A binder for this site on a phosphoesterase from Eubacteriales must cover a chemically mixed surface. Loops present exposed backbone, cysteines, histidines and acidic groups, while the neighbouring helices combine aliphatic side chains with charged ones. Polar groups that give up water on binding need new partners, and nonpolar groups need a close fit.

Target sequence: MKILVFSDSHGNVTNMKRAVEEERPDRIFHLGDVVRDAQVLAEAFPQIPLEYVCGNCDGYCDVPAQLIADVDGKRVMLTHGHLYHVKLGIGVLLEAARKARVDAVLFGHTHEALCTRHDDFWVLNPGSIRDPWRAGYGVLETGDGALTCHLMELK

Starting minibinder, 66 residues: QFRLPLSEAQMQRVFASLYMDAVEERMSLEAFVRNLEDAIRMHGGEKYRKTAEELKRLYEEWLASQ

Modelled complex:
């Protein structure tokens, strides 16, 4: 299974569409800022399941601020990260992920790409998909009982 | 519901970060107020209510000046 992870699109749906057309994923995750962009993307690719969470710019919305997705038996936490104040450090987020016993935590908000292993789970920030000179996204893959992830730049 | 107590110094840094985010993104007043309320609910409760109201007023004035 291949999953694309987008965050911090801030009105730029075109970059996400380009990534989806190139990668042909099985699922899409959007980490907020903003929910409207995720909804427009979902309408453009109705055959691809898309899950999303609110960011700090979304105000009051019907969509949860955090969720745990099942990905081939792996537990993947989706959060924008602002409730964990990730711009001040990710320690609070990492502790929450550890207590939730997830296999990966995905966050945004900082616009800083990160893909690393912490203890026994992945930590991924796809960066922002907004700006063409540094637009980035994440890729999650499952197979043979493993979950892996890596970063991509759009171009 | 999920509560993460913070020291007063940590909470001051949280409020500063929330205000800076709002200015940088030109956030709606509604979204900024929600973020202040979320921070109070998660970390400190009622003792920061006055600070949050002051920050809301400052942000309203900043928006009006733009």
């Amino acid at each position: 299974m291949k999953i694309l992870v987008f965050s911090d699109s801030h009105g730029n749906v075109t970059n996400m569409k380009r990534a989806v057309e190139e990668e042909r994923p099985d699922r899409i995750f959007h980490l907020g800022d903003v929910v409207r962009d995720a909804q427009v993307l979902a309408e453009a690719f109705p055959q691809i399941p898309l899950e999303y969470v609110c960011g700090n710019c979304d105000g009051y919305c019907d969509v949860p601020a955090q969720l745990i997705a099942d990905v081939d038996g792996k537990r993947v936490m989706l959060t924008h990260g602002h409730l964990y104040h990730v711009k001040l450090g990710i320690g609070v987020l990492l502790e929450a992920a550890r207590k939730a016993r997830v296999d990966a935590v995905l966050f945004g908000h900082t616009h800083e790409a990160l893909c690393t292993r912490h203890d026994d789970f992945w930590v991924l920030n796809p960066g922002s998909i907004r700006d063409p000179w540094r637009a980035g996204y994440g890729v999650l893959e499952t197979g043979d009982g493993a979950l892996t992830c890596h970063l991509m730049e759009l171009k | 519901q999920f509560r993460l107590p913070l020291s007063e110094a940590q909470m001051q840094r949280v409020f500063a970060s929330l205000y800076m985010d709002a200015v940088e993104e030109r956030m709606s007043l509604e979204a900024f107020v929600r973020n202040l309320e979320d921070a109070i609910r998660m970390h400190g409760g009622e003792k920061y209510r006055k600070t949050a109201e002051e920050l809301k007023r400052l942000y309203e004035e900043w928006l009006a000046s733009q």

Nothing here is measured in a laboratory: every structure and every effect on binding is computed. Each mutant is made from, and compared with, the template, meaning the best design so far. Substitutions are always in the binder.

## Mutant 1: E25L

Glu25, in the binder's first helix, rests against the target's Cys57. The predicted effect of E25L is to reduce binding sharply. No reliable complex emerges, which suggests that this position needs a polar or charged group more than a hydrocarbon.

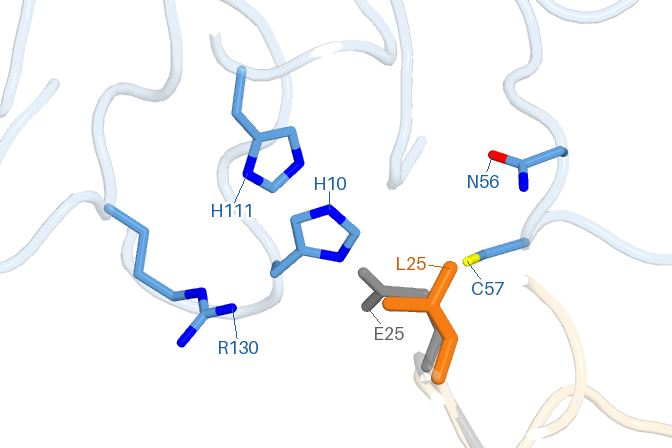
E25L near the target's Asn56 and Cys57, with the old side chain gray, the new one orange and target residues blue. In every panel, a dashed line is a polar contact in that particular model; a bond that most other predictions lack is treated as absent in the text.

## Mutant 2: E30Y

Glu30, in the second helix, touches the target's Tyr60. With E30Y, predicted affinity falls. The ring reaches Gly59 and Tyr60, but the binder's Arg34 and Glu37 lose Tyr60, and its Ala31 loses Cys57. The bulkier residue probably gains its contact at its neighbours' expense.

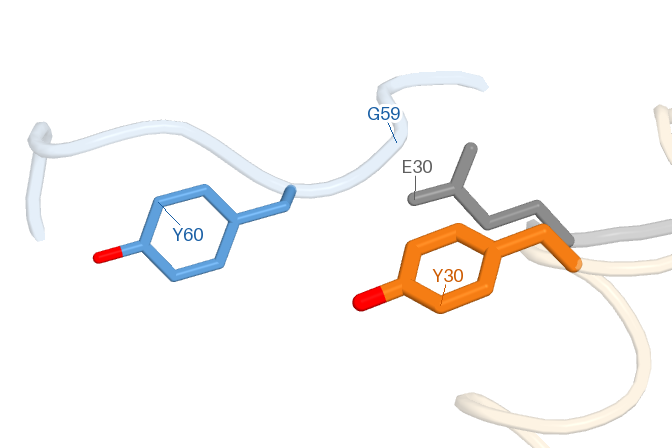
E30Y beside the target's Gly59 and Tyr60.

## Mutant 3: D21Q+E25Y

Asp21, in the first helix, forms a salt bridge with the target's Lys87 and a hydrogen bond to His109; Glu25 touches Cys57. D21Q+E25Y is predicted to bind far worse than the template. Its placement is uncertain. Removing neighbouring carboxylates near a lysine is a plausible cause, though the substitutions cannot be judged separately.

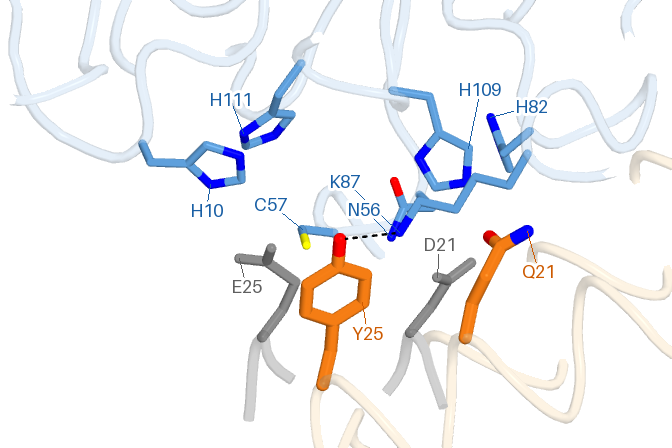
D21Q+E25Y with the target's Cys57, Lys87 and His109.

## Mutant 4: D21H

D21H changes only Asp21, the partner of the target's Lys87 and His109. What it does to modelled binding is weaken it greatly, leaving no dependable pose. Histidine can form hydrogen bonds but lacks the negative charge, so the salt bridge or aspartate's compact shape probably matters.

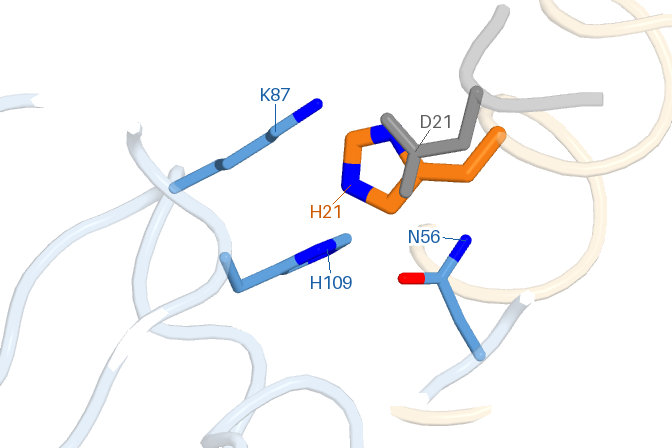
D21H with the target's Asn56, Lys87 and His109.

## Mutant 5: V14L

Val14, in the first helix, lies against the target's His85. With V14L, computed affinity drops. Leucine keeps that contact and the binder's Glu25 gains a hydrogen bond to Asn56, but its Ser17 leaves Leu88 and its Glu37 loses Tyr60. The longer side chain may nudge the binder out of position.

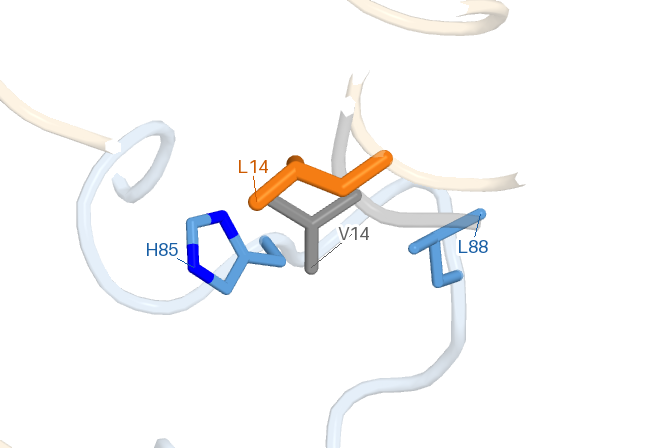
V14L beside the target's His85 and Leu88.

## Mutant 6: H43Y

His43, in the second helix, touches and hydrogen-bonds to the target's His85. The H43Y mutant is predicted to be a much poorer binder than the template. No credible complex forms; tyrosine is probably too long to reproduce the imidazole's bonding geometry.

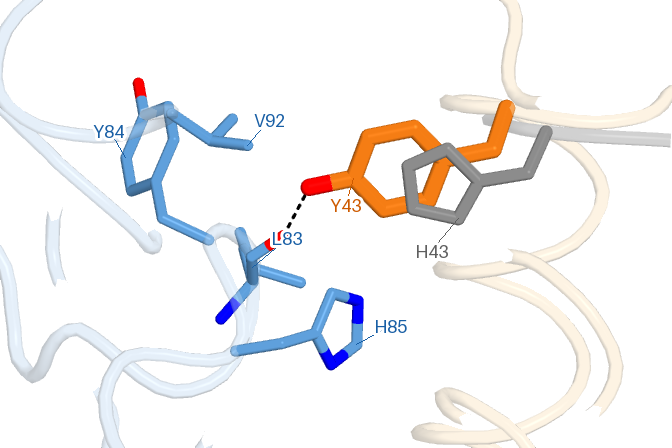
H43Y with the target's Leu83, Tyr84 and His85.

## Mutant 7: R34Q+D38P

In the second helix, Arg34 lies along the target's Gly59 and Tyr60, and Asp38 meets Leu83. The expected effect of R34Q+D38P is to reduce binding. Gln34 only grazes Tyr60, while Pro38 still meets Leu83. The binder's Phe2 gains the target helix around Ala96, but its Ala31, Glu37 and Met42 lose contacts. Glutamine's shorter reach or proline's strain on the helix could be responsible.

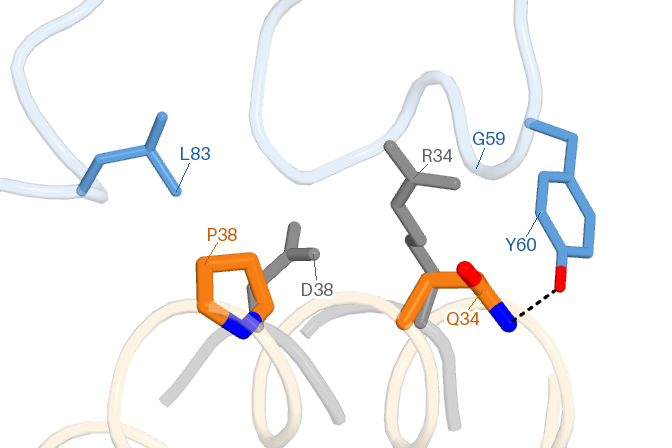
R34Q+D38P with the target's Gly59, Tyr60 and Leu83.

## Mutant 8: D21F+A31L

Asp21 pairs with the target's Lys87 and His109, and Ala31, in the second helix, touches Cys57. With D21F+A31L, predicted affinity falls steeply, and the binder has no well-defined position. Losing Asp21 could suffice, as D21H suggests, so leucine's share is unresolved here.

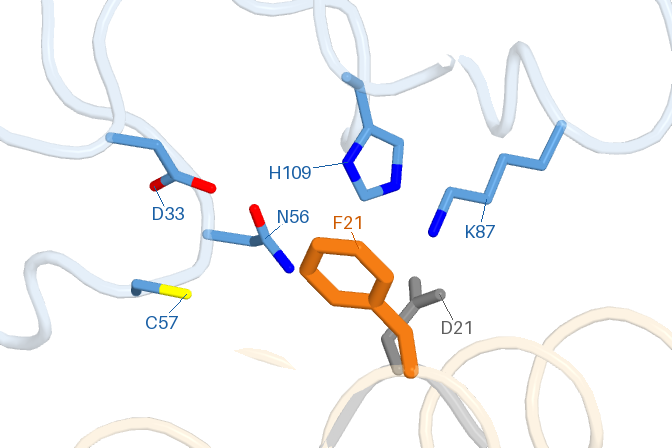
D21F in the mutant laid onto the earlier design's pose, near the target's Lys87 and His109.

## Mutant 9: N35T+M42E

In the second helix, Asn35 hydrogen-bonds to the backbone of the target's Asn56, and Met42 rests on Leu83. N35T+M42E is modelled as a weaker binder than the template. Thr35 touches Asn56 without that bond, and Glu42 holds no lasting contact. Either loss may outweigh a new hydrogen bond from the binder's Glu25 to Asn56.

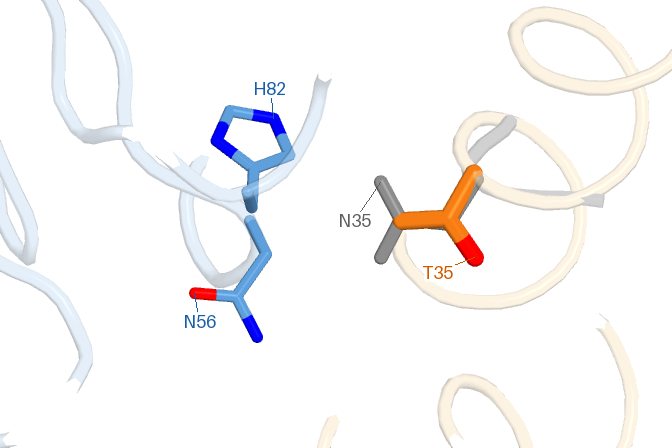
N35T beside the target's Asn56 and His82.

## Mutant 10: F15L

Phe15, in the first helix, has no persistent contact with the target. The predicted effect of F15L is to improve binding, and this mutant becomes the template. Leu15 also stays clear, yet the binder's Phe2 now reaches Ala96 and Ala100, and its Leu4 reaches Tyr84. Its Ser17, Asp21 and Glu25 give up some packing. Repacking within the binder may shift how it sits, but the contacts do not establish the cause.

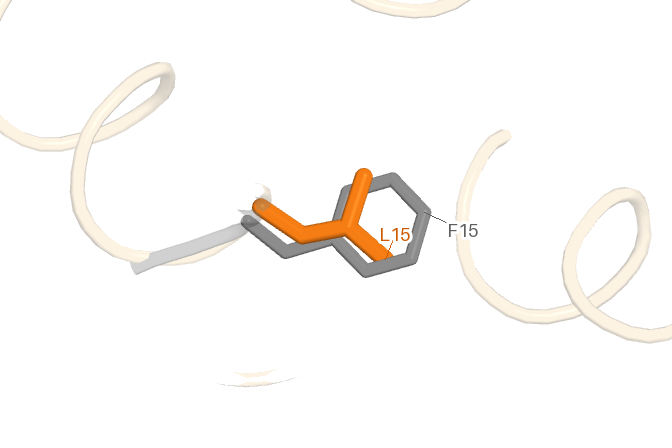
F15L, with the old binder laid onto the new pose and no target residue close enough to draw.

## Mutant 11: E24Q+R34M

In this template, Glu24 of the first helix forms a salt bridge with the target's Lys87. Arg34 touches Cys54 and hydrogen-bonds to the backbone of Gly59, Cys61 and Val63. With E24Q+R34M, computed affinity falls a long way. Gln24 merely brushes Lys87, Met34 lies on Gly59 and Tyr60 without hydrogen bonds, and the binder shifts, loosening its N-terminal contacts. Either missing charged group could be the cause.

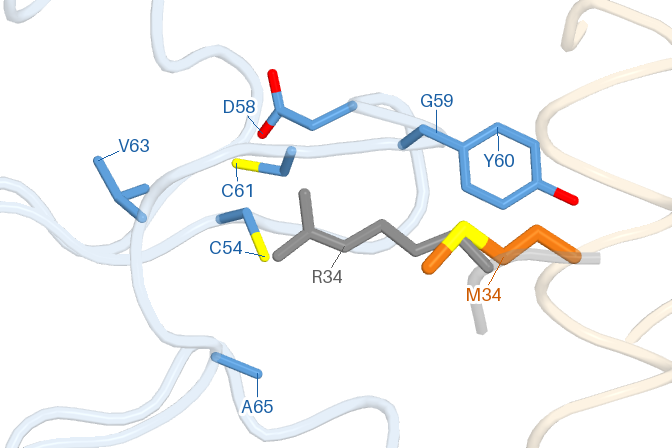
R34M with the target's Cys54, Gly59, Tyr60, Cys61 and Val63.

## Mutant 12: L4F+R13L

Leu4, in the N-terminal loop, touches the target's Tyr84, Glu95, Ala96 and Lys99. Arg13, in the first helix, only skims His85 and Leu88. L4F+R13L is predicted to bind better than the template and replaces it. Phe4 exchanges Tyr84 for Val92, and Leu13 settles against His85 and Leu88, although the binder's Arg34 loses its bond to Cys61. Better nonpolar coverage probably helps, but neither substitution can claim the gain alone.

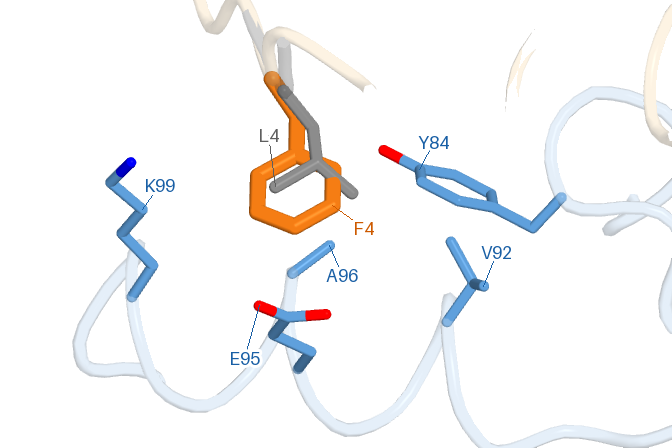
L4F with the target's Tyr84, Val92, Glu95, Ala96 and Lys99.

## Mutant 13: V14G+N35Y

Val14 touches the target's His85, while Asn35 now hydrogen-bonds to His82 as well as the Asn56 backbone. What V14G+N35Y does to predicted binding is cut it severely. No trustworthy pose remains. Glycine removes packing and tends to destabilize helices, while tyrosine may not fit the amide's niche; either could explain the loss.

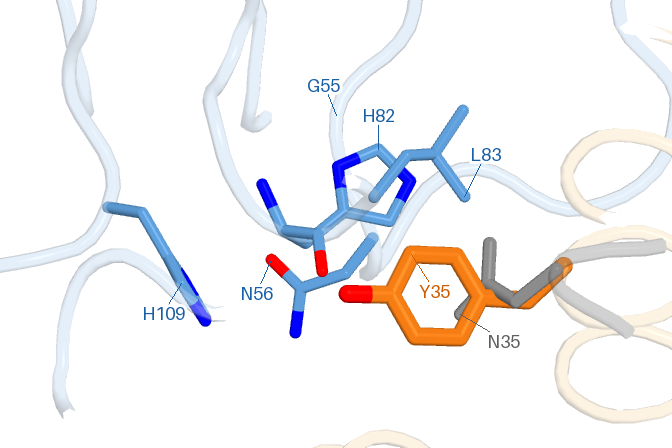
N35Y in the mutant laid onto the earlier design's pose, near the target's Asn56 and His82.

## Mutant 14: S17Y+H43Y

Ser17, in the first helix, touches the target's His85. His43 now lies against Tyr84 and hydrogen-bonds to the Leu83 backbone. With S17Y+H43Y, expected affinity plunges, and the docking is unresolved. H43Y alone was very damaging in the starting design, so little can be inferred about Tyr17.

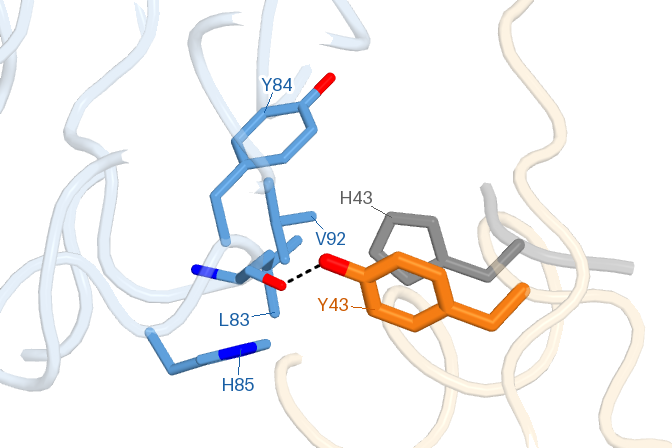
H43Y with the target's Leu83, Tyr84, His85 and Val92.

## Mutant 15: M27V

Met27, in the loop between the first and second helices, touches the target's Asn56. M27V is computed to be a better binder and becomes the template. Valine makes only glancing contact with Asn56 and Cys57, but the binder's Ala31 now meets Cys57 and its Asp21 sits against His109. The smaller side chain may let its neighbours approach more closely.

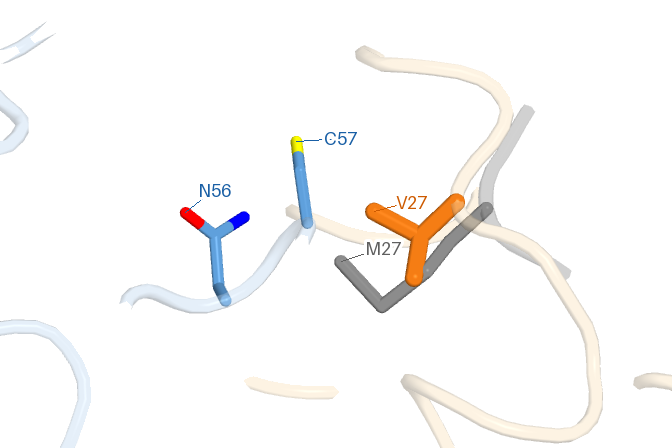
M27V beside the target's Asn56 and Cys57.

## Mutant 16: A31L

Ala31 rests on the target's Cys57. The predicted effect of A31L is a large reduction in binding. Leucine reaches Cys57 and Asp58, and the binder's Gln10 gains Val92, but its Glu30, Arg34 and Asn35 lose packing against Gly59, Cys54 and Asn56, respectively. The extra bulk probably props the helix away from this loop.

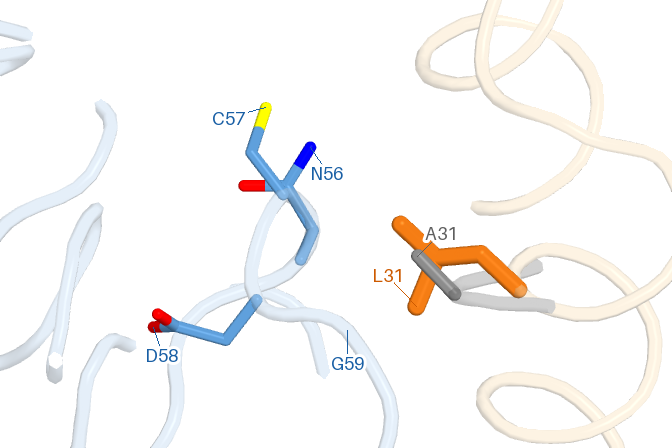
A31L against the target's loop from Asn56 to Gly59.

## What the target asks of a binder

The best design carries L4F+R13L+F15L+M27V. It is predicted to bind far better than the starting design, with a confidently modelled interface.

Final sequence: QFRFPLSEAQMQLVLASLYMDAVEERVSLEAFVRNLEDAIRMHGGEKYRKTAEELKRLYEEWLASQ

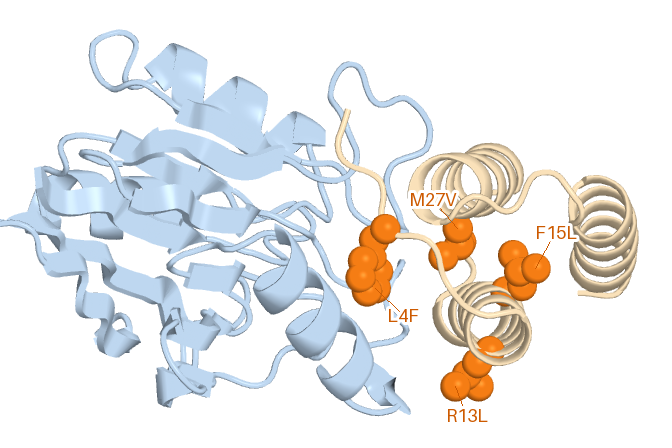
The final complex, with the target pale blue, the binder pale orange and side chains that differ from the start as orange spheres.

The predictions favor a precise polar centre. In the binder, this means acidic Asp21 and Glu25 facing the target's Lys87 and hydrogen-bonding to His109 and Asn56, respectively, even though Glu25 lies near the like-charged Asp33. It also means His43, bonded to the target's Leu83 backbone. Arg34 and Asn35 supply hydrogen bonds to the backbone of the Gly55 to Asp58 loop, though their importance is inferred only from paired substitutions.

Around this centre, the predictions favor well-fitted nonpolar groups: the binder's Phe2 and Phe4 along the target helix from Glu95 to Ala100, Leu13 against His85 and Leu88, and Val14, Leu18 and Met42 around Leu83. Smaller side chains are preferred at binder positions 15, 27 and 31, where leucine, valine and alanine serve. The changes to avoid are removing the acids at 21 and 25 and adding bulk at 14, 30, 31 or 43.